The target was an antitoxin VbhA family protein from Microbacterium invictum.

Target sequence: MALVNWSGRRGVVVTITEQRAKQVEAAIHSAEIEGLTVTSATRADADSYVAGTIDSAELLDRVRSRYGLT

Starting antibody Fv, numbered sequentially along its heavy chain (HC) and light chain (LC): VH: QVQLKESGPGLVAPSQSLSITCTVSGFSLTSAAINWVRQPPEKGLEWLGMISIRGITQYNSALKSRLSITKDNSKSQVFLKMNSLQTDDTARYYCAMSYGLRGFAYWGQGTLVTVSA VL: NIMMTQSPSSLAVSAGEKVTMSCKSSQSLVNKYIGKKYLAWYQQKPGQSPKLLIYWGSNRFSGVPDRFTGSGSGTDFTLTINSVQTEDLAVYYCHQLYDLPTFGGGTKLEIK

The two are predicted to dock like this:
């Protein structure tokens, strides 16, 4: 499978793993501005998402459940 | 000037509930999170829980079943309720403000709560 | 919960001396996605509320004298006071915000 960035362009290669890591970084930053700590359990879920073991829908479900969001 | 002030009952009987109000000024509860911390006499600091800018709560896992934190943004007040008090809950109770996770930048003077028959 | 261990529990020094105190955590306080060190230091003078000194491992809070320096990473953190002043008599606490926050047991600093 050819390596392409999430914009579909050749030349600058960003893996799916790297794209997901950046998404997690942004989400953690947003939670921290809120004053929330990102628990070890939430970081484990984020790691699973970055590794591709779960998708974004499953990550969001787990996070919403843990923080009491609907 | 950022200020926080705790108001509590002073003396509470064992098995009763504690209610403490934190009144803030100099900032909006829509711009900063509020944390609760207690300190038994001559002992260290224990984090109890927090309420975020958007009203999301997190609690000390050992105390979670006994704690409830709420707020009223329009009154600039945050409320701590703690159930089933025992004598080892005797402590000075503080509210503290944080901007993000920069630690707790501003603290109230604390209010002493004594649990005694 | 992340355990925070401070050492020594107390020490006494003369004014003008350099002081170092240690804070160790049961797991790394560095977030691999953000790179921040989720460690703060507080000063609590007798009869007073705690005051924030250092955040993110090494950043001095507004108004904190530059004789106070935070250093370290991972699980090992240090608070240093370059030239202790008589007003520095206090208990010093470290505090992690990597997970649900926990405090160290404190280091009591006395001035001879």
């Amino acid at each position: 499978m050819a390596l392409v960035n999430w914009s579909g362009r050749r030349g600058v290669v960003v893996t799916i793993t790297e794209q997901r890591a950046k998404q997690v970084e942004a989400a953690i930053h947003s939670a921290e501005i809120e004053g929330l700590t990102v628990t070890s359990a939430t970081r484990a879920d984020a790691d699973s998402y970055v590794a591709g073991t779960i998708d974004s829908a499953e990550l969001l479900d787990r996070v919403r459940s843990r923080y009491g969001l609907t | 000037q950022v200020q926080l002030k705790e108001s509590g009952p002073g003396l509470v009987a064992p098995s009763q509930s504690l209610s403490i109000t934190c009144t803030v000024s100099g900032f909006s509860l829509t711009s900063a999170a509020i944390n609760w911390v207690r300190q038994p006499p001559e002992k260290g600091l224990e984090w109890l829980g927090m309420i975020s800018i958007r009203g999301i709560t997190q609690y000390n896992s050992a105390l979670k079943s006994r704690l409830s934190i709420t707020k009223d943004n329009s009154k600039s007040q945050v409320f701590l309720k703690m159930n089933s008090l025992q004598t080892d809950d005797t402590a000075r109770y503080y509210c503290a403000m944080s901007y993000g996770l920069r630690g707790f930048a501003y603290w109230g003077q604390g209010t002493l709560v004594t649990v005694s028959a | 919960n992340i355990m925070m261990t401070q050492s020594p529990s107390s020490l006494a020094v003369s004014a003008g001396e350099k002081v170092t105190m240690s804070c160790k955590s049961s797991q790394s306080l560095v977030n691999k996605y953000i790179g921040k060190k989720y460690l703060a230091w507080y000063q609590q003078k007798p009869g007073q509320s705690p005051k924030l000194l250092i955040y993110w491992g090494s950043n001095r809070f507004s108004g904190v004298p530059d004789r106070f320096t935070g250093s370290g990473s991972g699980t090992d953190f240090t608070l240093t006071i370059n030239s202790v002043q008589t007003e520095d008599l206090a208990v010093y606490y470290c505090h992690q915000l990597y997970d649900l926050p926990t405090f160290g047991g404190g280091t009591k600093l006395e001035i001879k």

All structures here were predicted, and every change in binding was calculated from them rather than measured.

The first variant combined LC Y33->H with LC Y98->E and was disfavored by the calculation. The histidine kept the hydrogen bond to target D47 and still lay against V24 and I28, but lost the tyrosine's reach to A21 and V50. LC E98 exchanged packing against target R43 for a salt bridge, and HC I53 lost its main-chain pairing with target E34. The smaller ring may have covered the nonpolar patch too poorly, though neither replacement was tested alone. The starting design remained the reference.

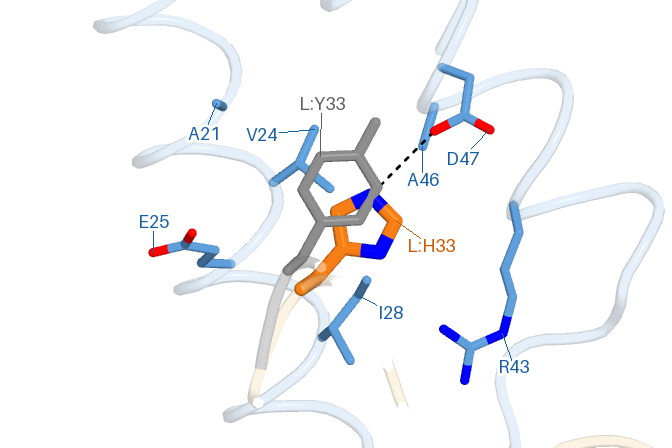
LC Y33->H beside target A21, V24, I28 and D47, with the old side chain gray, the new one orange and target residues blue. These views use one predicted model apiece and draw its polar contacts as dashes; the description keeps to bonds found in a majority of the models.

HC S52->W with HC L101->F gave a large predicted loss. The serine had hydrogen-bonded to target E34 while touching L36, and the leucine had rested on target E32 and the G35 to T37 loop. The variant could not be placed reliably, so crowding by the aromatic rings was only an inference from the old contacts.

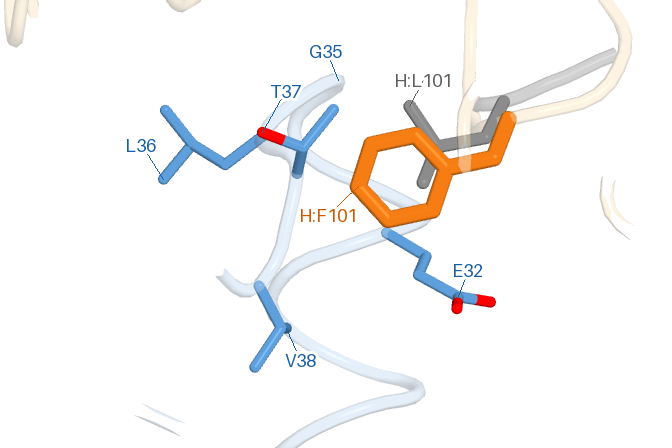
HC L101->F overlaid on the reference pose, near target E32, G35, L36 and T37.

With HC A105->Q and LC I34->T, the modelled interface improved, and this variant became the reference. HC 105 made no consistent contact with the target before or after. At LC 34, the smaller, more polar threonine stayed against target E25 and, in this model, gave up I28. These contacts did not explain the gain or show which replacement supplied it.

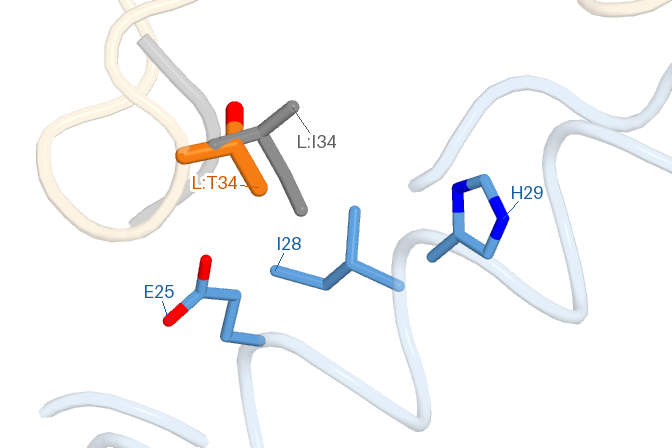
LC I34->T next to target E25, I28 and H29.

LC Q27->R was predicted to be neutral and was not kept. Both side chains hydrogen-bonded to target S40, and the added charge found no acidic partner.

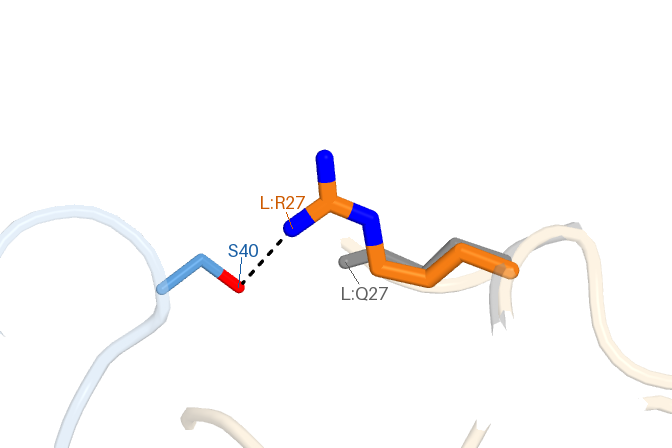
LC Q27->R with target S40.

Pairing HC Q58->N with LC Y33->R was strongly disfavored by the calculation. The glutamine had touched target L36 and hydrogen-bonded to both the backbone and side chain of T37, while the tyrosine had covered target A21, V24, E25 and V50 and bonded to D47. No dependable binding geometry emerged. Asparagine may have been too short for the loop, and arginine, although complementary to target D47, may have been a poor substitute for a ring on a largely nonpolar surface.

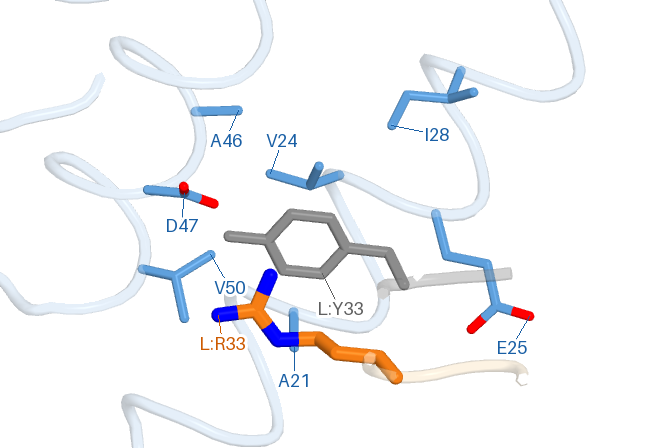
LC Y33->R superposed on the reference pose, among target A21, V24, D47 and V50.

HC S52->I together with HC I56->D was predicted to be very harmful. The first removed the hydroxyl that bonded to target E34, and the second put a charge where isoleucine had lain against target L36 and L69. Either could plausibly have disrupted the site, but the new complex was too uncertain to interpret.

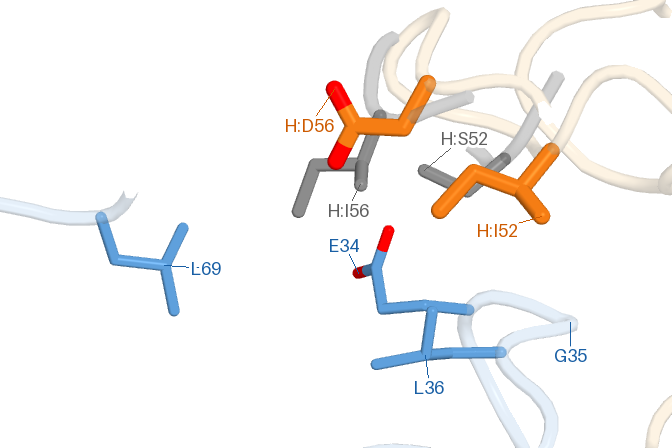
HC S52->I and HC I56->D near target E34, G35, L36 and L69.

LC T34->Y, on its own, brought a predicted loss. Tyrosine retained the contact with target E25 and even added a hydrogen bond to E32, so the contacts offered no clear cause. Perhaps the large ring was awkward to accommodate beside the helix.

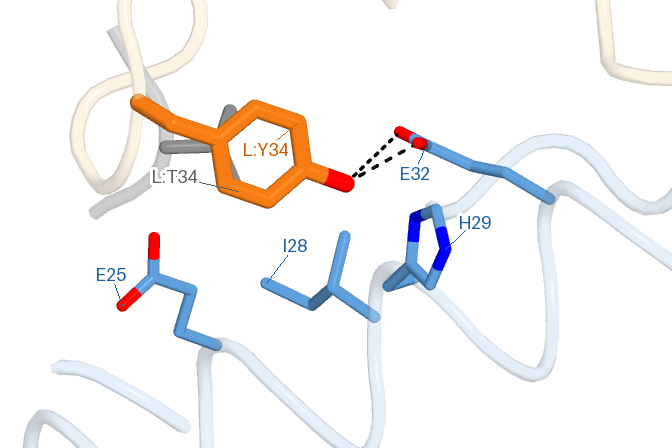
LC T34->Y alongside target E25, I28, H29 and E32.

When HC S52->L was joined by LC Y38->N, the modelled interface deteriorated sharply. The original side chains had each hydrogen-bonded to a target glutamate, the serine to E34 and the tyrosine to E32. A leucine side chain cannot donate such a bond, and asparagine probably lacked the reach, although the model settled on no trustworthy arrangement in which to check this.

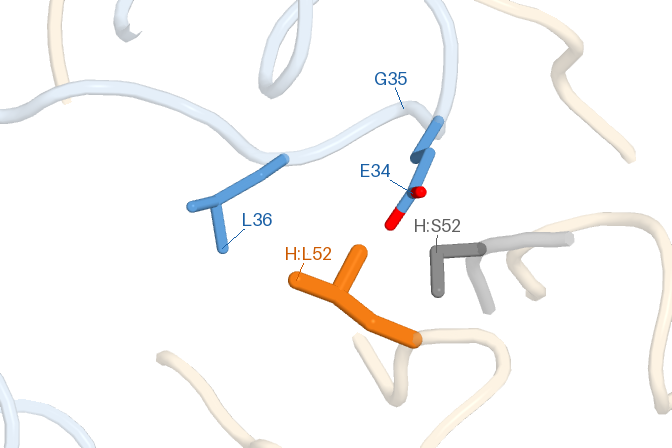
HC S52->L beside target E34, G35 and L36.

The reversion LC T34->I, combined with LC P101->S, left predicted binding about level, and the reference stood. Isoleucine touched target I28 and H29 in place of E25, while serine lost the proline's contact with target T37. New backbone hydrogen bonds, from LC L100 to target T37 and from HC I53 to target E34, may have compensated.

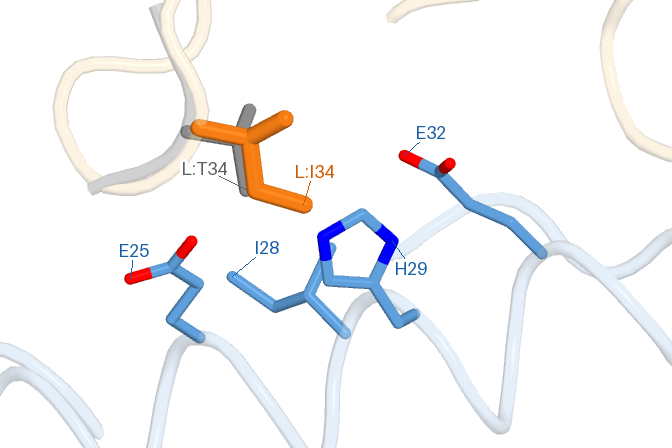
LC T34->I with target E25, I28, H29 and E32.

HC R54->S yielded a predicted gain and was carried into the reference. Arginine had packed against target E34 and formed a salt bridge with it. Serine kept the backbone hydrogen bond to that glutamate and added one from its hydroxyl, while HC Q58 lost its bond to the side chain of target T37. A short donor may have suited this carboxylate better than a long, flexible cation, which is costly to hold still.

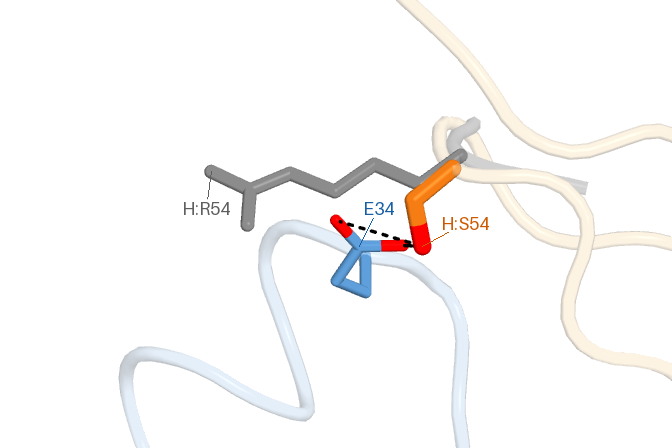
HC R54->S with target E34.

Next came LC N31->W with LC Y38->R, a large predicted loss. The asparagine had only grazed target I28 and R43, whereas tryptophan spread over both, along with V24, A46 and D47, and hydrogen-bonded to the last. However, LC K32 lost its salt bridge to target D47, and LC Y33 lost target V24. LC R38 formed a salt bridge with target E32 but also sat close to the positive R43. Repulsion and the displacement of existing contacts probably outweighed the additions.

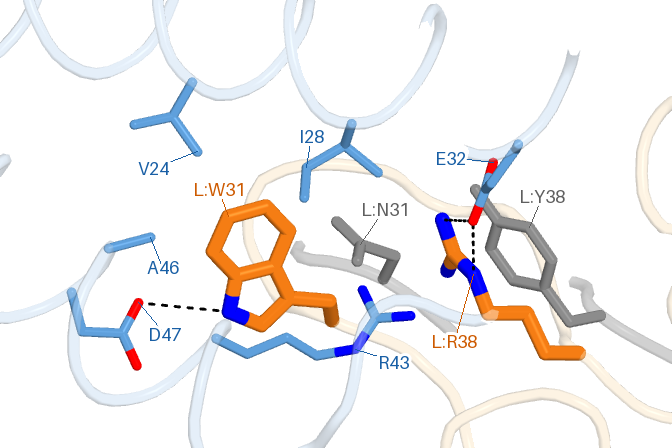
LC N31->W and LC Y38->R among target V24, I28, E32, R43, A46 and D47.

LC Y98->N made essentially no difference to the calculation and was not retained. The tyrosine's packing and side-chain hydrogen bond with target R43 disappeared, but the backbone bond survived, suggesting that the ring was dispensable. Its neighbour LC D99 traded a salt bridge with target R43 for a hydrogen bond to S40, and HC Q58 regained its bond to the side chain of target T37.

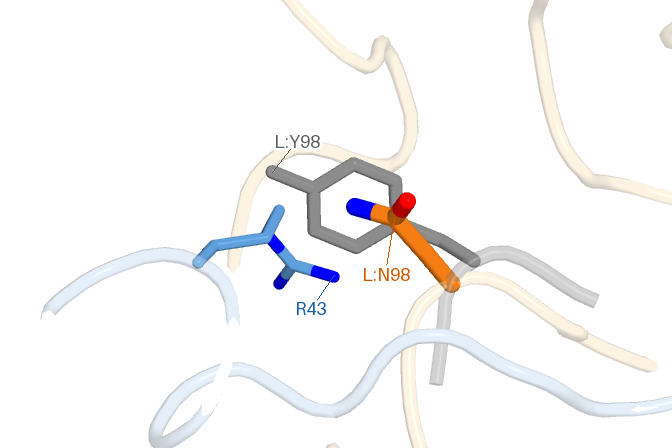
LC Y98->N next to target R43.

The calculation heavily disfavored HC Q58->L with LC N59->K. Leucine lay against target L36, T37 and Y67 but could not reproduce the glutamine's hydrogen bond to the T37 backbone. Packing also shifted elsewhere, with LC Y33 and LC T34 both leaving target I28. LC 59 had no stable contact in either form, making the lost amide at HC 58 the likelier, though unproven, cause.

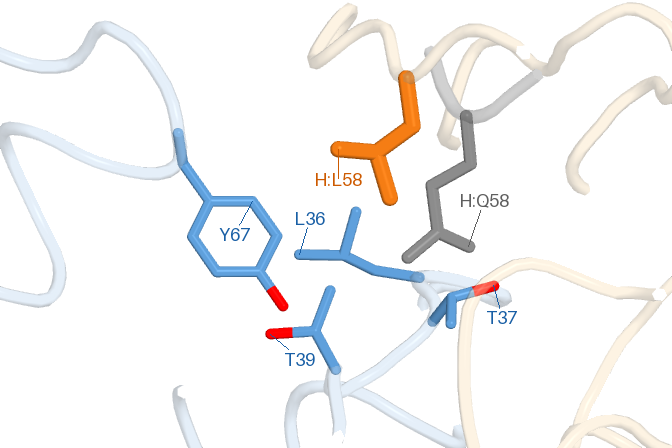
HC Q58->L near target L36, T37, T39 and Y67.

HC S98->T plus LC Y98->I was predicted to be helpful and became the reference. The threonine just brushed target G35, where serine had made no lasting contact, and the isoleucine kept only the backbone bond to target R43. HC L101 gained a main-chain hydrogen bond with target E32, HC Q58 recovered its bond to the side chain of target T37, and LC D99 again swapped target R43 for S40. The benefit may have come from better seating of the loops, but could not be assigned to either replacement.

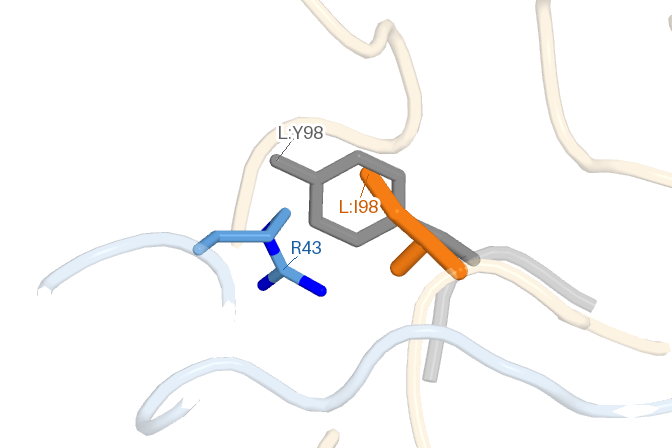
LC Y98->I beside target R43.

With HC I53->H and HC Q58->F, the modelled interface deteriorated severely. The isoleucine had held target E34 through packing and backbone hydrogen bonds, and the glutamine had bonded to target T37 while touching L36 and Y67. No reliable placement was found, possibly because phenylalanine removed the polar anchor while histidine disturbed the loop around target E34.

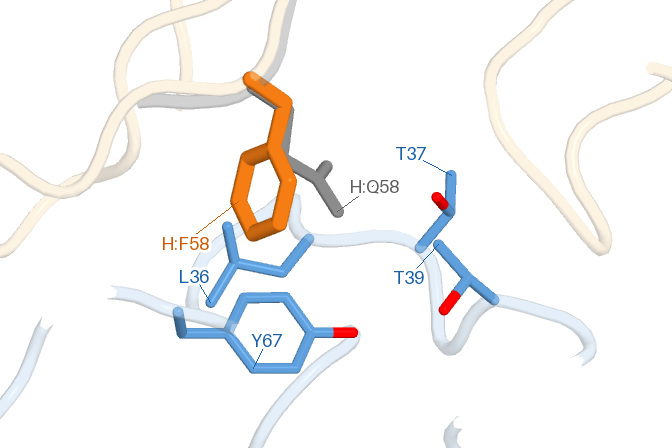
HC Q58->F laid onto the reference pose, with target L36, T37, T39 and Y67.

HC Q58->L, this time with LC N31->T, produced a large predicted loss. The antibody docked differently: leucine met target S40 and A41 instead of L36, T37 and Y67, and LC 31 left the fringe of target I28 and R43 to hydrogen-bond with D61. This was consistent with the glutamine helping to set the register, though the threonine could also have contributed.

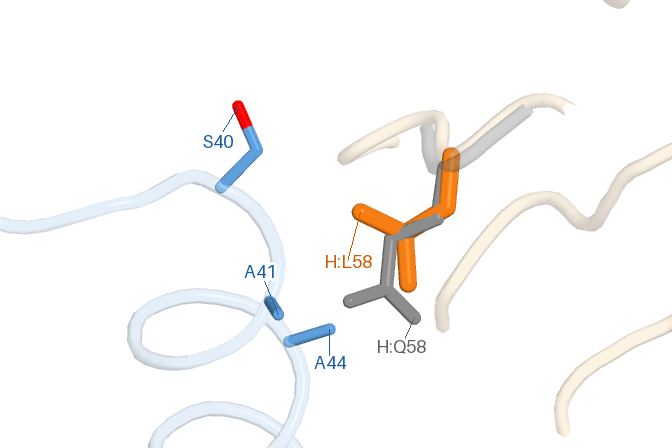
HC Q58->L near target S40, A41 and A44, with the reference binder superposed on the variant's pose.

The best design overall carried HC R54->S, HC S98->T, HC A105->Q, LC I34->T and LC Y98->I. The calculation favored it by a wide margin over the start, and its interface was predicted with confidence.

Final sequence: VH: QVQLKESGPGLVAPSQSLSITCTVSGFSLTSAAINWVRQPPEKGLEWLGMISISGITQYNSALKSRLSITKDNSKSQVFLKMNSLQTDDTARYYCAMTYGLRGFQYWGQGTLVTVSA VL: NIMMTQSPSSLAVSAGEKVTMSCKSSQSLVNKYTGKKYLAWYQQKPGQSPKLLIYWGSNRFSGVPDRFTGSGSGTDFTLTINSVQTEDLAVYYCHQLIDLPTFGGGTKLEIK

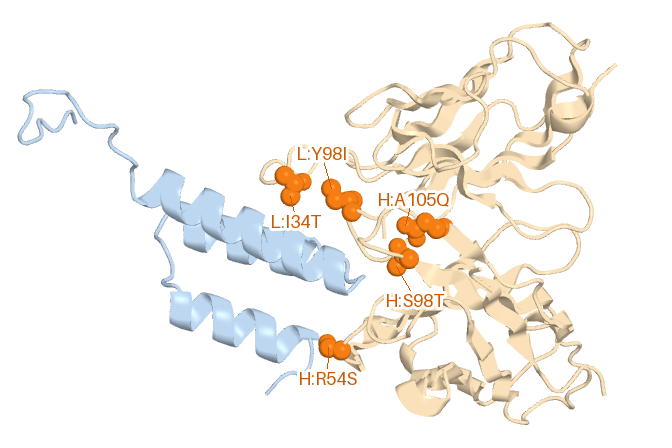
The whole final complex, with the target pale blue, the binder pale orange and side chains that differ from the start as orange spheres.

Taken together, the predictions favored a binder that met the target's E34 to T37 segment with well-placed hydrogen bonds. That meant small hydroxyl side chains at HC 52 and HC 54 around target E34, and glutamine at HC 58 for target T37, with nonpolar HC M50, HC I56 and HC L101 surrounding target L36. On the helical surface, the preferred designs kept the ring of LC Y33 over target A21, V24 and V50, paired LC K32 with target D47, and offered LC K36 and LC Y38 to target E32. LC 98 held target R43 through its backbone and did not need a ring, while LC 34 accommodated threonine or isoleucine better than tyrosine.

The predictions argued against enlarging HC S52, replacing HC Q58, LC Y33 or LC Y38, putting an acid against target L36 and L69, or bringing a positive charge near target R43, although all these warnings rested on paired replacements. Extra bulk or a new salt bridge was no assurance of a predicted gain, and the favored variants were those that preserved the core contacts with target E32, E34, T37 and D47.